# Varying a minibinder against Arabidopsis Mediator subunit 26a

The target is the TFIIS N-terminal domain of probable mediator of RNA polymerase II transcription subunit 26a from Arabidopsis thaliana.

Target sequence: DEVMRIRDILSNKDDEKDSVLLESLRKLESMSMSVDILKDTEIGKAVNGLRRHSSDKISKLAKTLFAEWKRLVDQW

Starting binder: SEEEEDMAGLSEEEKAFARRKARQNIRELLRLLDRAADADTRREKREVRRDYRRAKRRRDRVVRRYQIPRRYIEVFQYLIGLIRQNL

Predicted complex (target, then binder):
Amino acid sequence: DEVMRIRDILSNKDDEKDSVLLESLRKLESMSMSVDILKDTEIGKAVNGLRRHSSDKISKLAKTLFAEWKRLVDQW
Amino acid sequence: SEEEEDMAGLSEEEKAFARRKARQNIRELLRLLDRAADADTRREKREVRRDYRRAKRRRDRVVRRYQIPRRYIEVFQYLIGLIRQNL
């Protein structure tokens, strides 16, 4: 499904263009994420790996998404 | 449901206790995840790693004792994986 496709893109971060990574992160931002999806996929690990990316746009969006997903887990 | 099947045979009081213990462990892991993400030095990461290992052992003991539902254990493993990734 779409989450798994995005997970594969983000996990291949060293071989993907920054524009593709950023587009994928924005798609995730628009999606309705859940704890079940987070625990059943490795999308959280893929986004976590981008929080220290050299591009400010990518790292900041990854941090924002990750913080939101931490809130989902905390409120679960 | 899967949670209801996992908790079959428990009183309502036992179910509430198990959920409370699971949530306490989740919050502990979330705090460790924040610390791992904020650790900038090798010393800070080492301190998080030590606390993480202690928390993991303590949680494994609680999980065995209180029959924590499987889906909570899956969330624990998710958080543990994220913590390790930052260390």

Every structure and outcome here is a prediction, with no binding measurement behind it.

## 1. R23K/Y52L

Binder R23 hydrogen-bonds to the backbone of target W76, while Y52 has no stable target contact. The mutant scores level with its parent, the starting binder, which stays. K23 makes the same bond, suggesting that either long basic side chain serves.

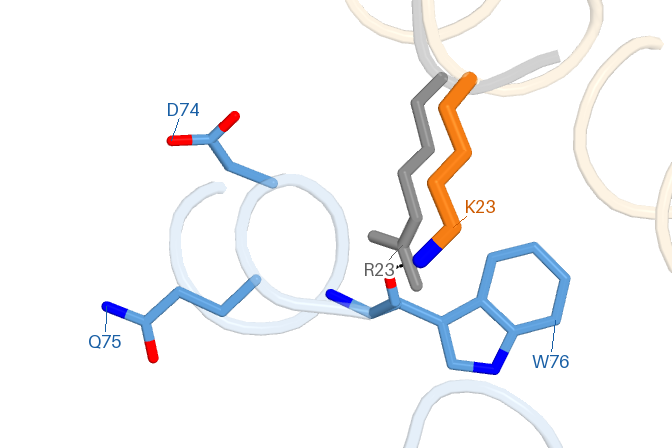
R23K with target D74, Q75 and W76, showing the old side chain in gray, the new in orange and target residues in blue. These views use one predicted model apiece and draw its polar contacts as dashes; some don't hold up in repeat predictions, and the text doesn't count them.

## 2. I26V/A37W/R71Y/Q85H

Binder I26 and R71 rest against target W76, A37 hydrogen-bonds through its backbone to target R52, and Q85 bonds to target K45 and N48. This combination scores far below the parent. Its placement on the target is uncertain, so contacts cannot identify the harmful mutation.

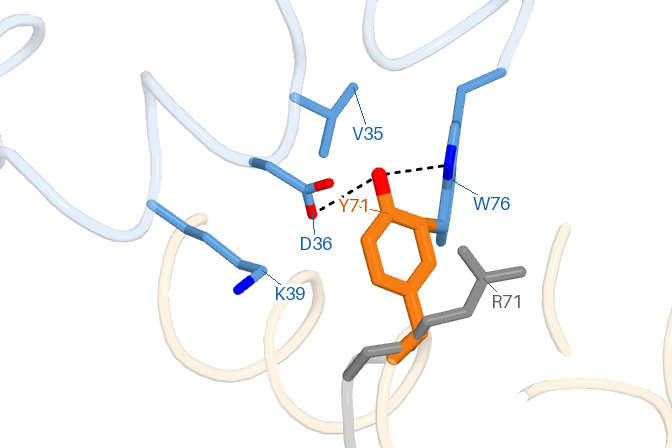
R71Y with target V35, D36, K39 and W76.

## 3. R23L/I26F/R71L/Y72S

All four original residues touch target W76, R23 by a hydrogen bond and the others by packing. The mutant scores far below the parent. No reliable complex emerges, perhaps because so much of the tryptophan's surroundings changes at once.

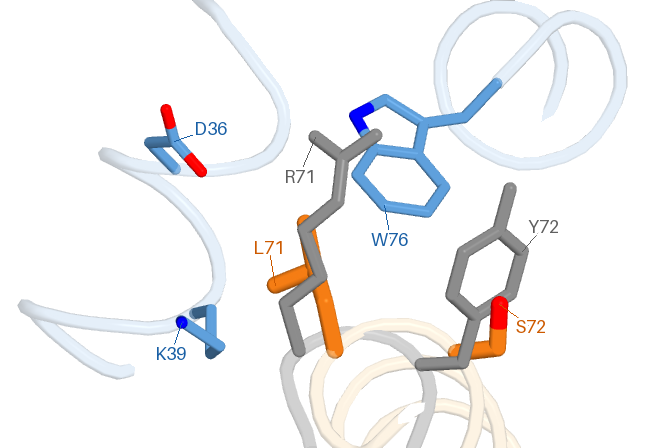
R71L and Y72S with target D36, K39 and W76.

## 4. E13G/A37E

Binder E13 has no lasting target contact, and A37 offers only its backbone bond to target R52. Scoring above the parent, this mutant replaces it.

E37 keeps that bond, lies against target R51 and F66, and forms salt bridges with target R51 and K70. A like-charge approach between binder K45 and target R52 also disappears. Since G13 makes no stable contact, an acid reaching this basic patch is the likelier cause, although neither mutation is tested alone.

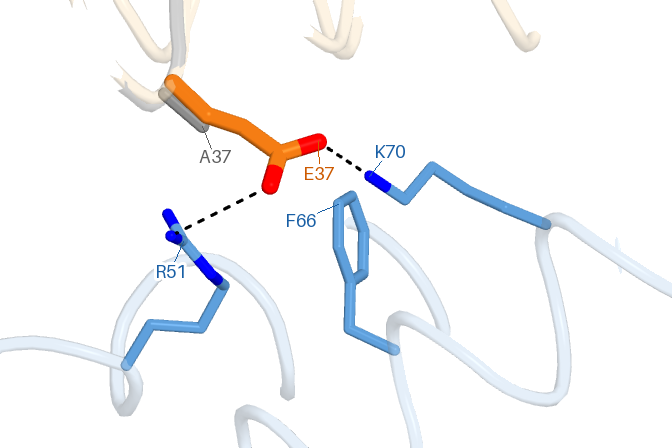
A37E with target R51, F66 and K70.

## 5. E2Q/R23K/R71Q

Binder R23 and R71 both touch target W76, whereas E2 has no regular partner on the target. The mutant scores about even with the parent and is set aside. K23 and Q71 preserve the W76 contacts, so packing from position 71 appears not to need a charge.

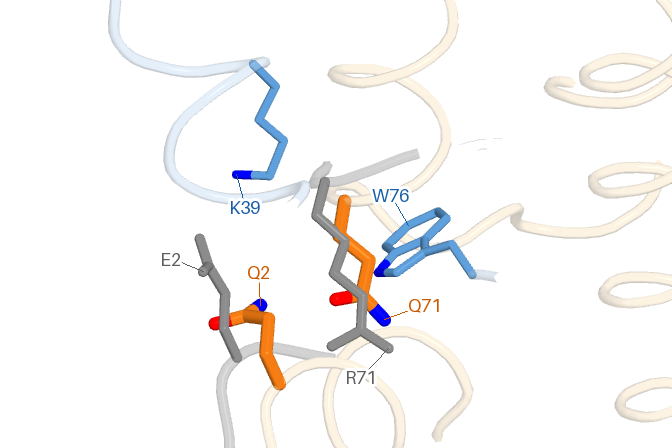
R71Q and E2Q, with target K39 and W76.

## 6. L30M/E37D/Y78W/L82N

Binder L30 contacts target K70, V73 and D74, and E37 bridges target R51 and K70. Binder Y78 covers target L38 and K39, while L82 lies by target K45 and F66. Together the mutations score far below the parent.

M30 keeps its partners. D37 retains both salt bridges but loses its packing and backbone bond, W78 meets target L38, F66 and V73, and N82 hydrogen-bonds to target N48 while still touching F66. A shorter acid, a bulkier ring and a polar replacement for leucine could each disturb the fit.

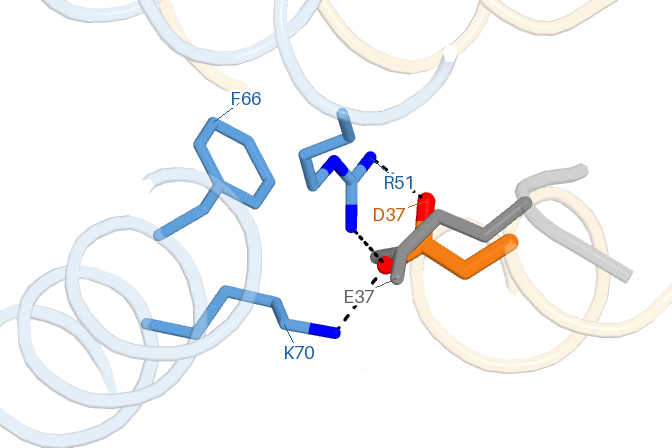
E37D with target R51, F66 and K70.

## 7. R23K/R64G

Binder R23 bonds to the target W76 backbone, and R64 makes no consistent target contact. The pair scores on a par with the parent, which is kept. Lysine again preserves the bond, and glycine seems tolerated at 64 despite its tendency to loosen helices.

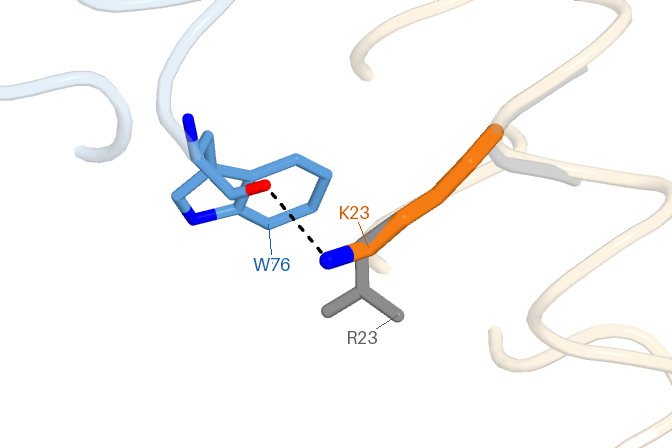
R23K with target W76.

## 8. R23K/E47A/Y52L/R71Q

Binder R23 and R71 contact target W76, while E47 and Y52, in the third helix, lack stable target partners. The mutant scores slightly above the parent, and all four mutations carry forward.

K23 and Q71 maintain the W76 contacts, and binder E37 loses its backbone bond to target R52. These contacts do not explain the small gain. Only E47A is previously untried, but the combination may matter.

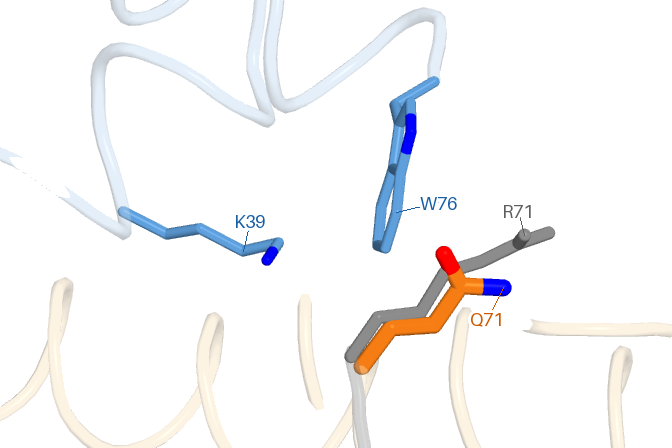
R71Q with target K39 and W76.

## 9. D6E/A18V/Q71R

Of these binder residues, only Q71 consistently touches the target, at W76. The result scores level with the parent and is not retained. R71 keeps that contact and adds a salt bridge to target D36 and packing against target K39, which binder V75 no longer touches. An extra salt bridge need not improve a design.

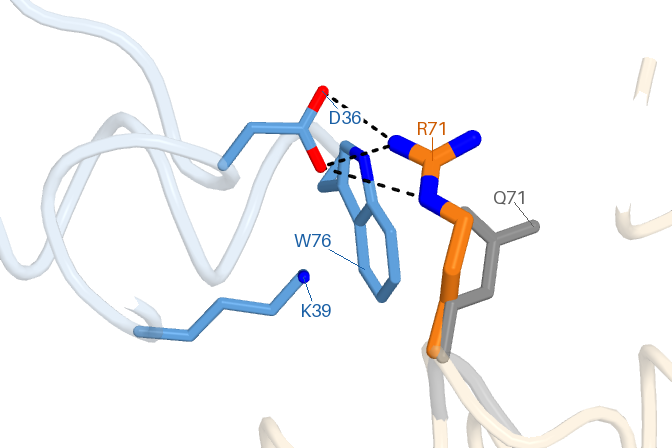
Q71R with target D36, K39 and W76.

## 10. Y78N/Q85K

Binder Y78 sits against target L38 and K39. Binder Q85 lies along target K45 and N48, hydrogen-bonding to N48 and the K45 backbone. The mutant scores far below the parent.

N78 instead bonds to the target L38 backbone and touches target T41 and W69. K85 loses both hydrogen bonds and brings positive charge beside target K45. Losing the ring and adding repulsion may both contribute.

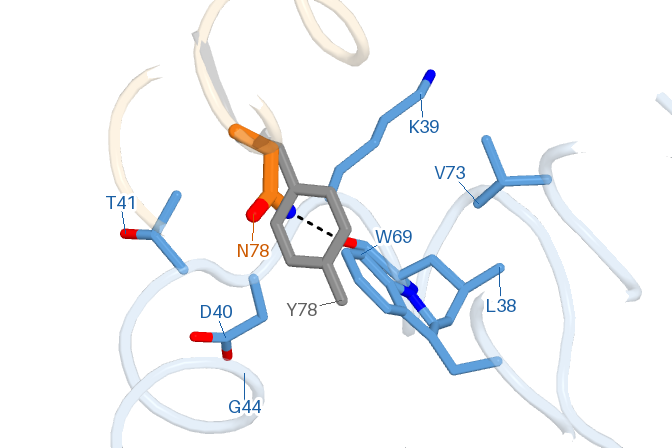
Y78N with target L38, K39, D40, T41, G44, W69 and V73.

## 11. K23W/L30D/D34Q/Y78F

In the parent, K23 bonds to target W76, L30 meets target K70, V73 and D74, D34 pairs with target K70, and Y78 covers target L38 and K39. The mutant scores far below it and has no dependable docking position. Aspartate in a leucine's packing site, near acidic target D74, is one plausible cause.

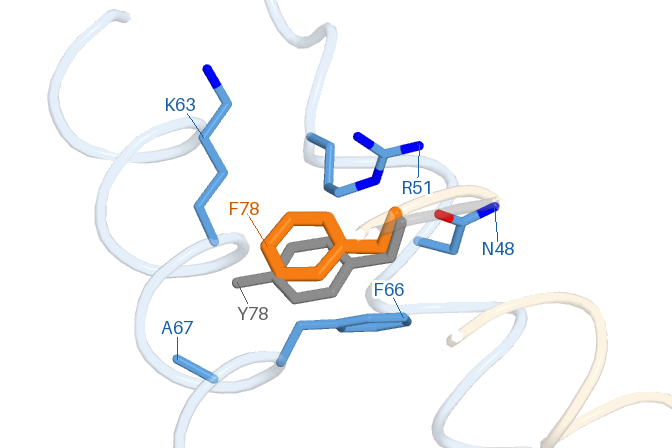
Y78F with target N48, R51, K63, F66 and A67, the parent superimposed on the mutant's pose.

## 12. I26R/Y78E/G81W

Binder I26 leans on target W76, Y78 on target L38 and K39, and G81 only grazes target K45. These mutations score far below the parent. The modelled arrangement is unreliable, but charges at two packing positions, or the bulk added at 81, might be responsible.

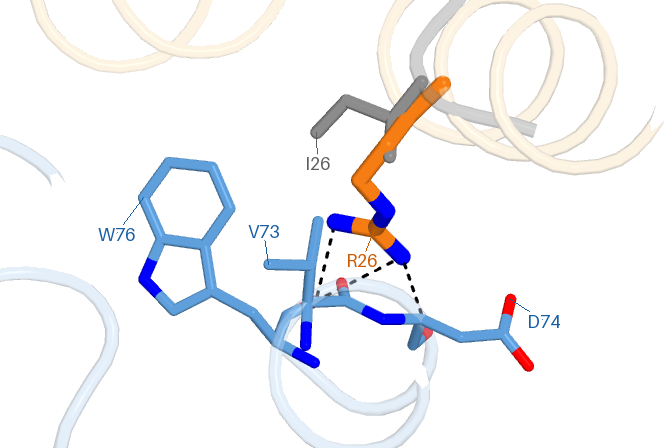
I26R with target V73, D74 and W76.

## 13. L33E/Q71W/L82F

Binder L33 contacts target F66 and K70, Q71 target W76, and L82 target K45 and F66. The mutant scores far below the parent, without a trustworthy binding mode. Possibly the surface around F66 suits two leucines better than an acid and a larger ring, though Q71W could share the blame.

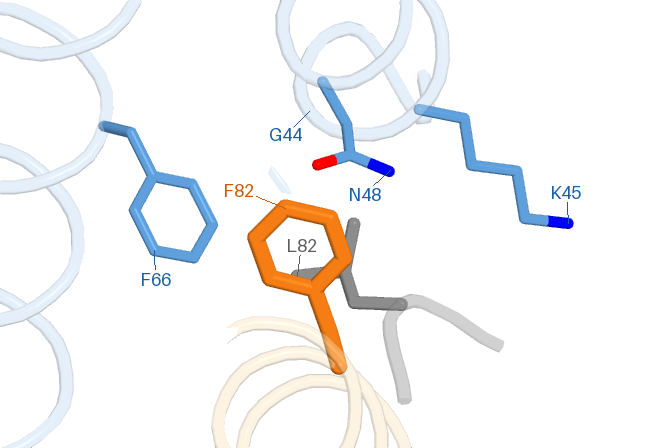
L82F with target G44, K45, N48 and F66.

## 14. K23S/Q85S

Binder K23 hydrogen-bonds to the target backbone at W76, and Q85 does so at K45 while also bonding to target N48. The double mutant scores far below the parent.

S23 loses its contact, and S85 keeps only the N48 bond. The salt bridge from binder R27 to target D74 also goes. Serine is probably too short to reach the target backbone from either position.

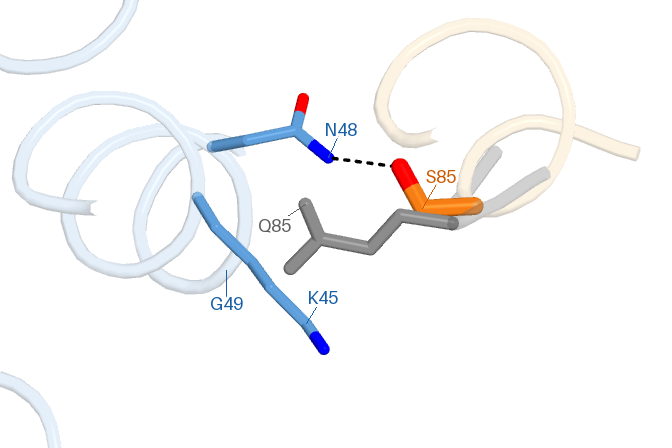
Q85S with target K45, N48 and G49.

## 15. K23V/R27I/E37Y/Y72L

Binder K23 and Y72 contact target W76, R27 pairs with target D74, and E37 bridges target R51 and K70. This set scores far below the parent. Its position on the target is doubtful, perhaps because the uncharged replacements cannot form those salt bridges.

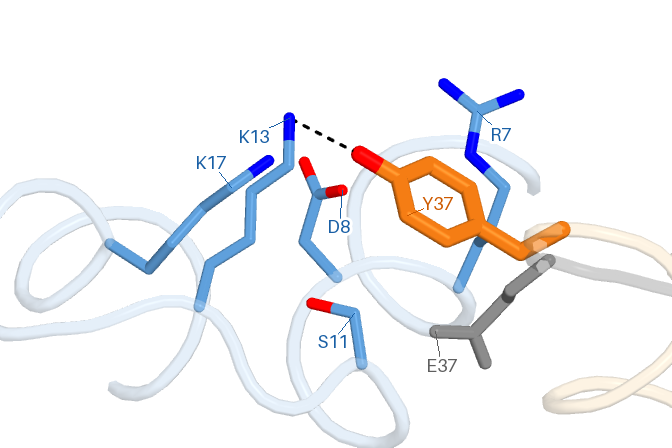
E37Y with target R7, D8, S11, K13 and K17, the parent superimposed on the mutant's pose.

## 16. E2Q/E14Q/N25V

None of these residues, in the binder's first two helices, holds a stable target contact. The mutant scores above the parent and takes its place. The new residues make no lasting target contact either, although binder E37 regains its backbone bond to target R52. Any effect is presumably indirect, and the contacts leave its source unclear.

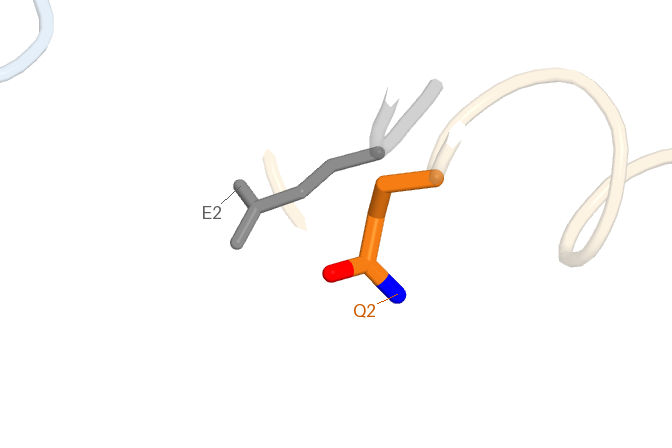
E2Q, with no target residue near enough to draw.

## What this target wants from a binder

The best design is mutant 16, which carries E2Q/E13G/E14Q/R23K/N25V/A37E/E47A/Y52L/R71Q. It scores far above the start and has a confidently predicted interface.

Final binder: SQEEEDMAGLSEGQKAFARRKAKQVIRELLRLLDRAEDADTRREKRAVRRDLRRAKRRRDRVVRRYQIPRQYIEVFQYLIGLIRQNL

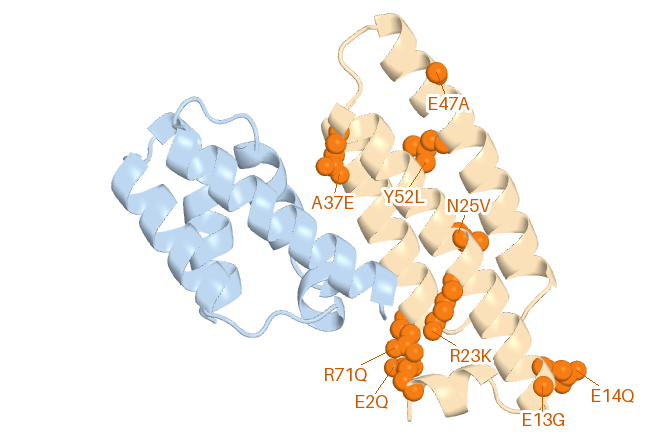
The final complex, with the target pale blue, the binder pale orange and side chains that differ from the start as orange spheres.

The predictions favor an interface carried by the binder's second and fourth helices. Binder I26, Y72 and V75 surround target W76, while leucines at 30, 33, 79 and 82 and tyrosine at 78 cover the surface around target L38, F66, K70 and V73.

Around this packing, they favor matched charges and polar side chains with reach: binder E37 and D34 at the basic patch of target R51 and K70, R27 opposite target D74, E74 opposite target K39, and Q85 and N86 beside target N48. Lysine or arginine serves at binder position 23, and glutamine or arginine at 71.

They disfavor combinations that shorten binder residues 23, 37 or 85, put positive charge beside target K45, or place charged or small polar residues at the main packing positions. Because every mutant combines changes, these preferences for single positions remain inferences.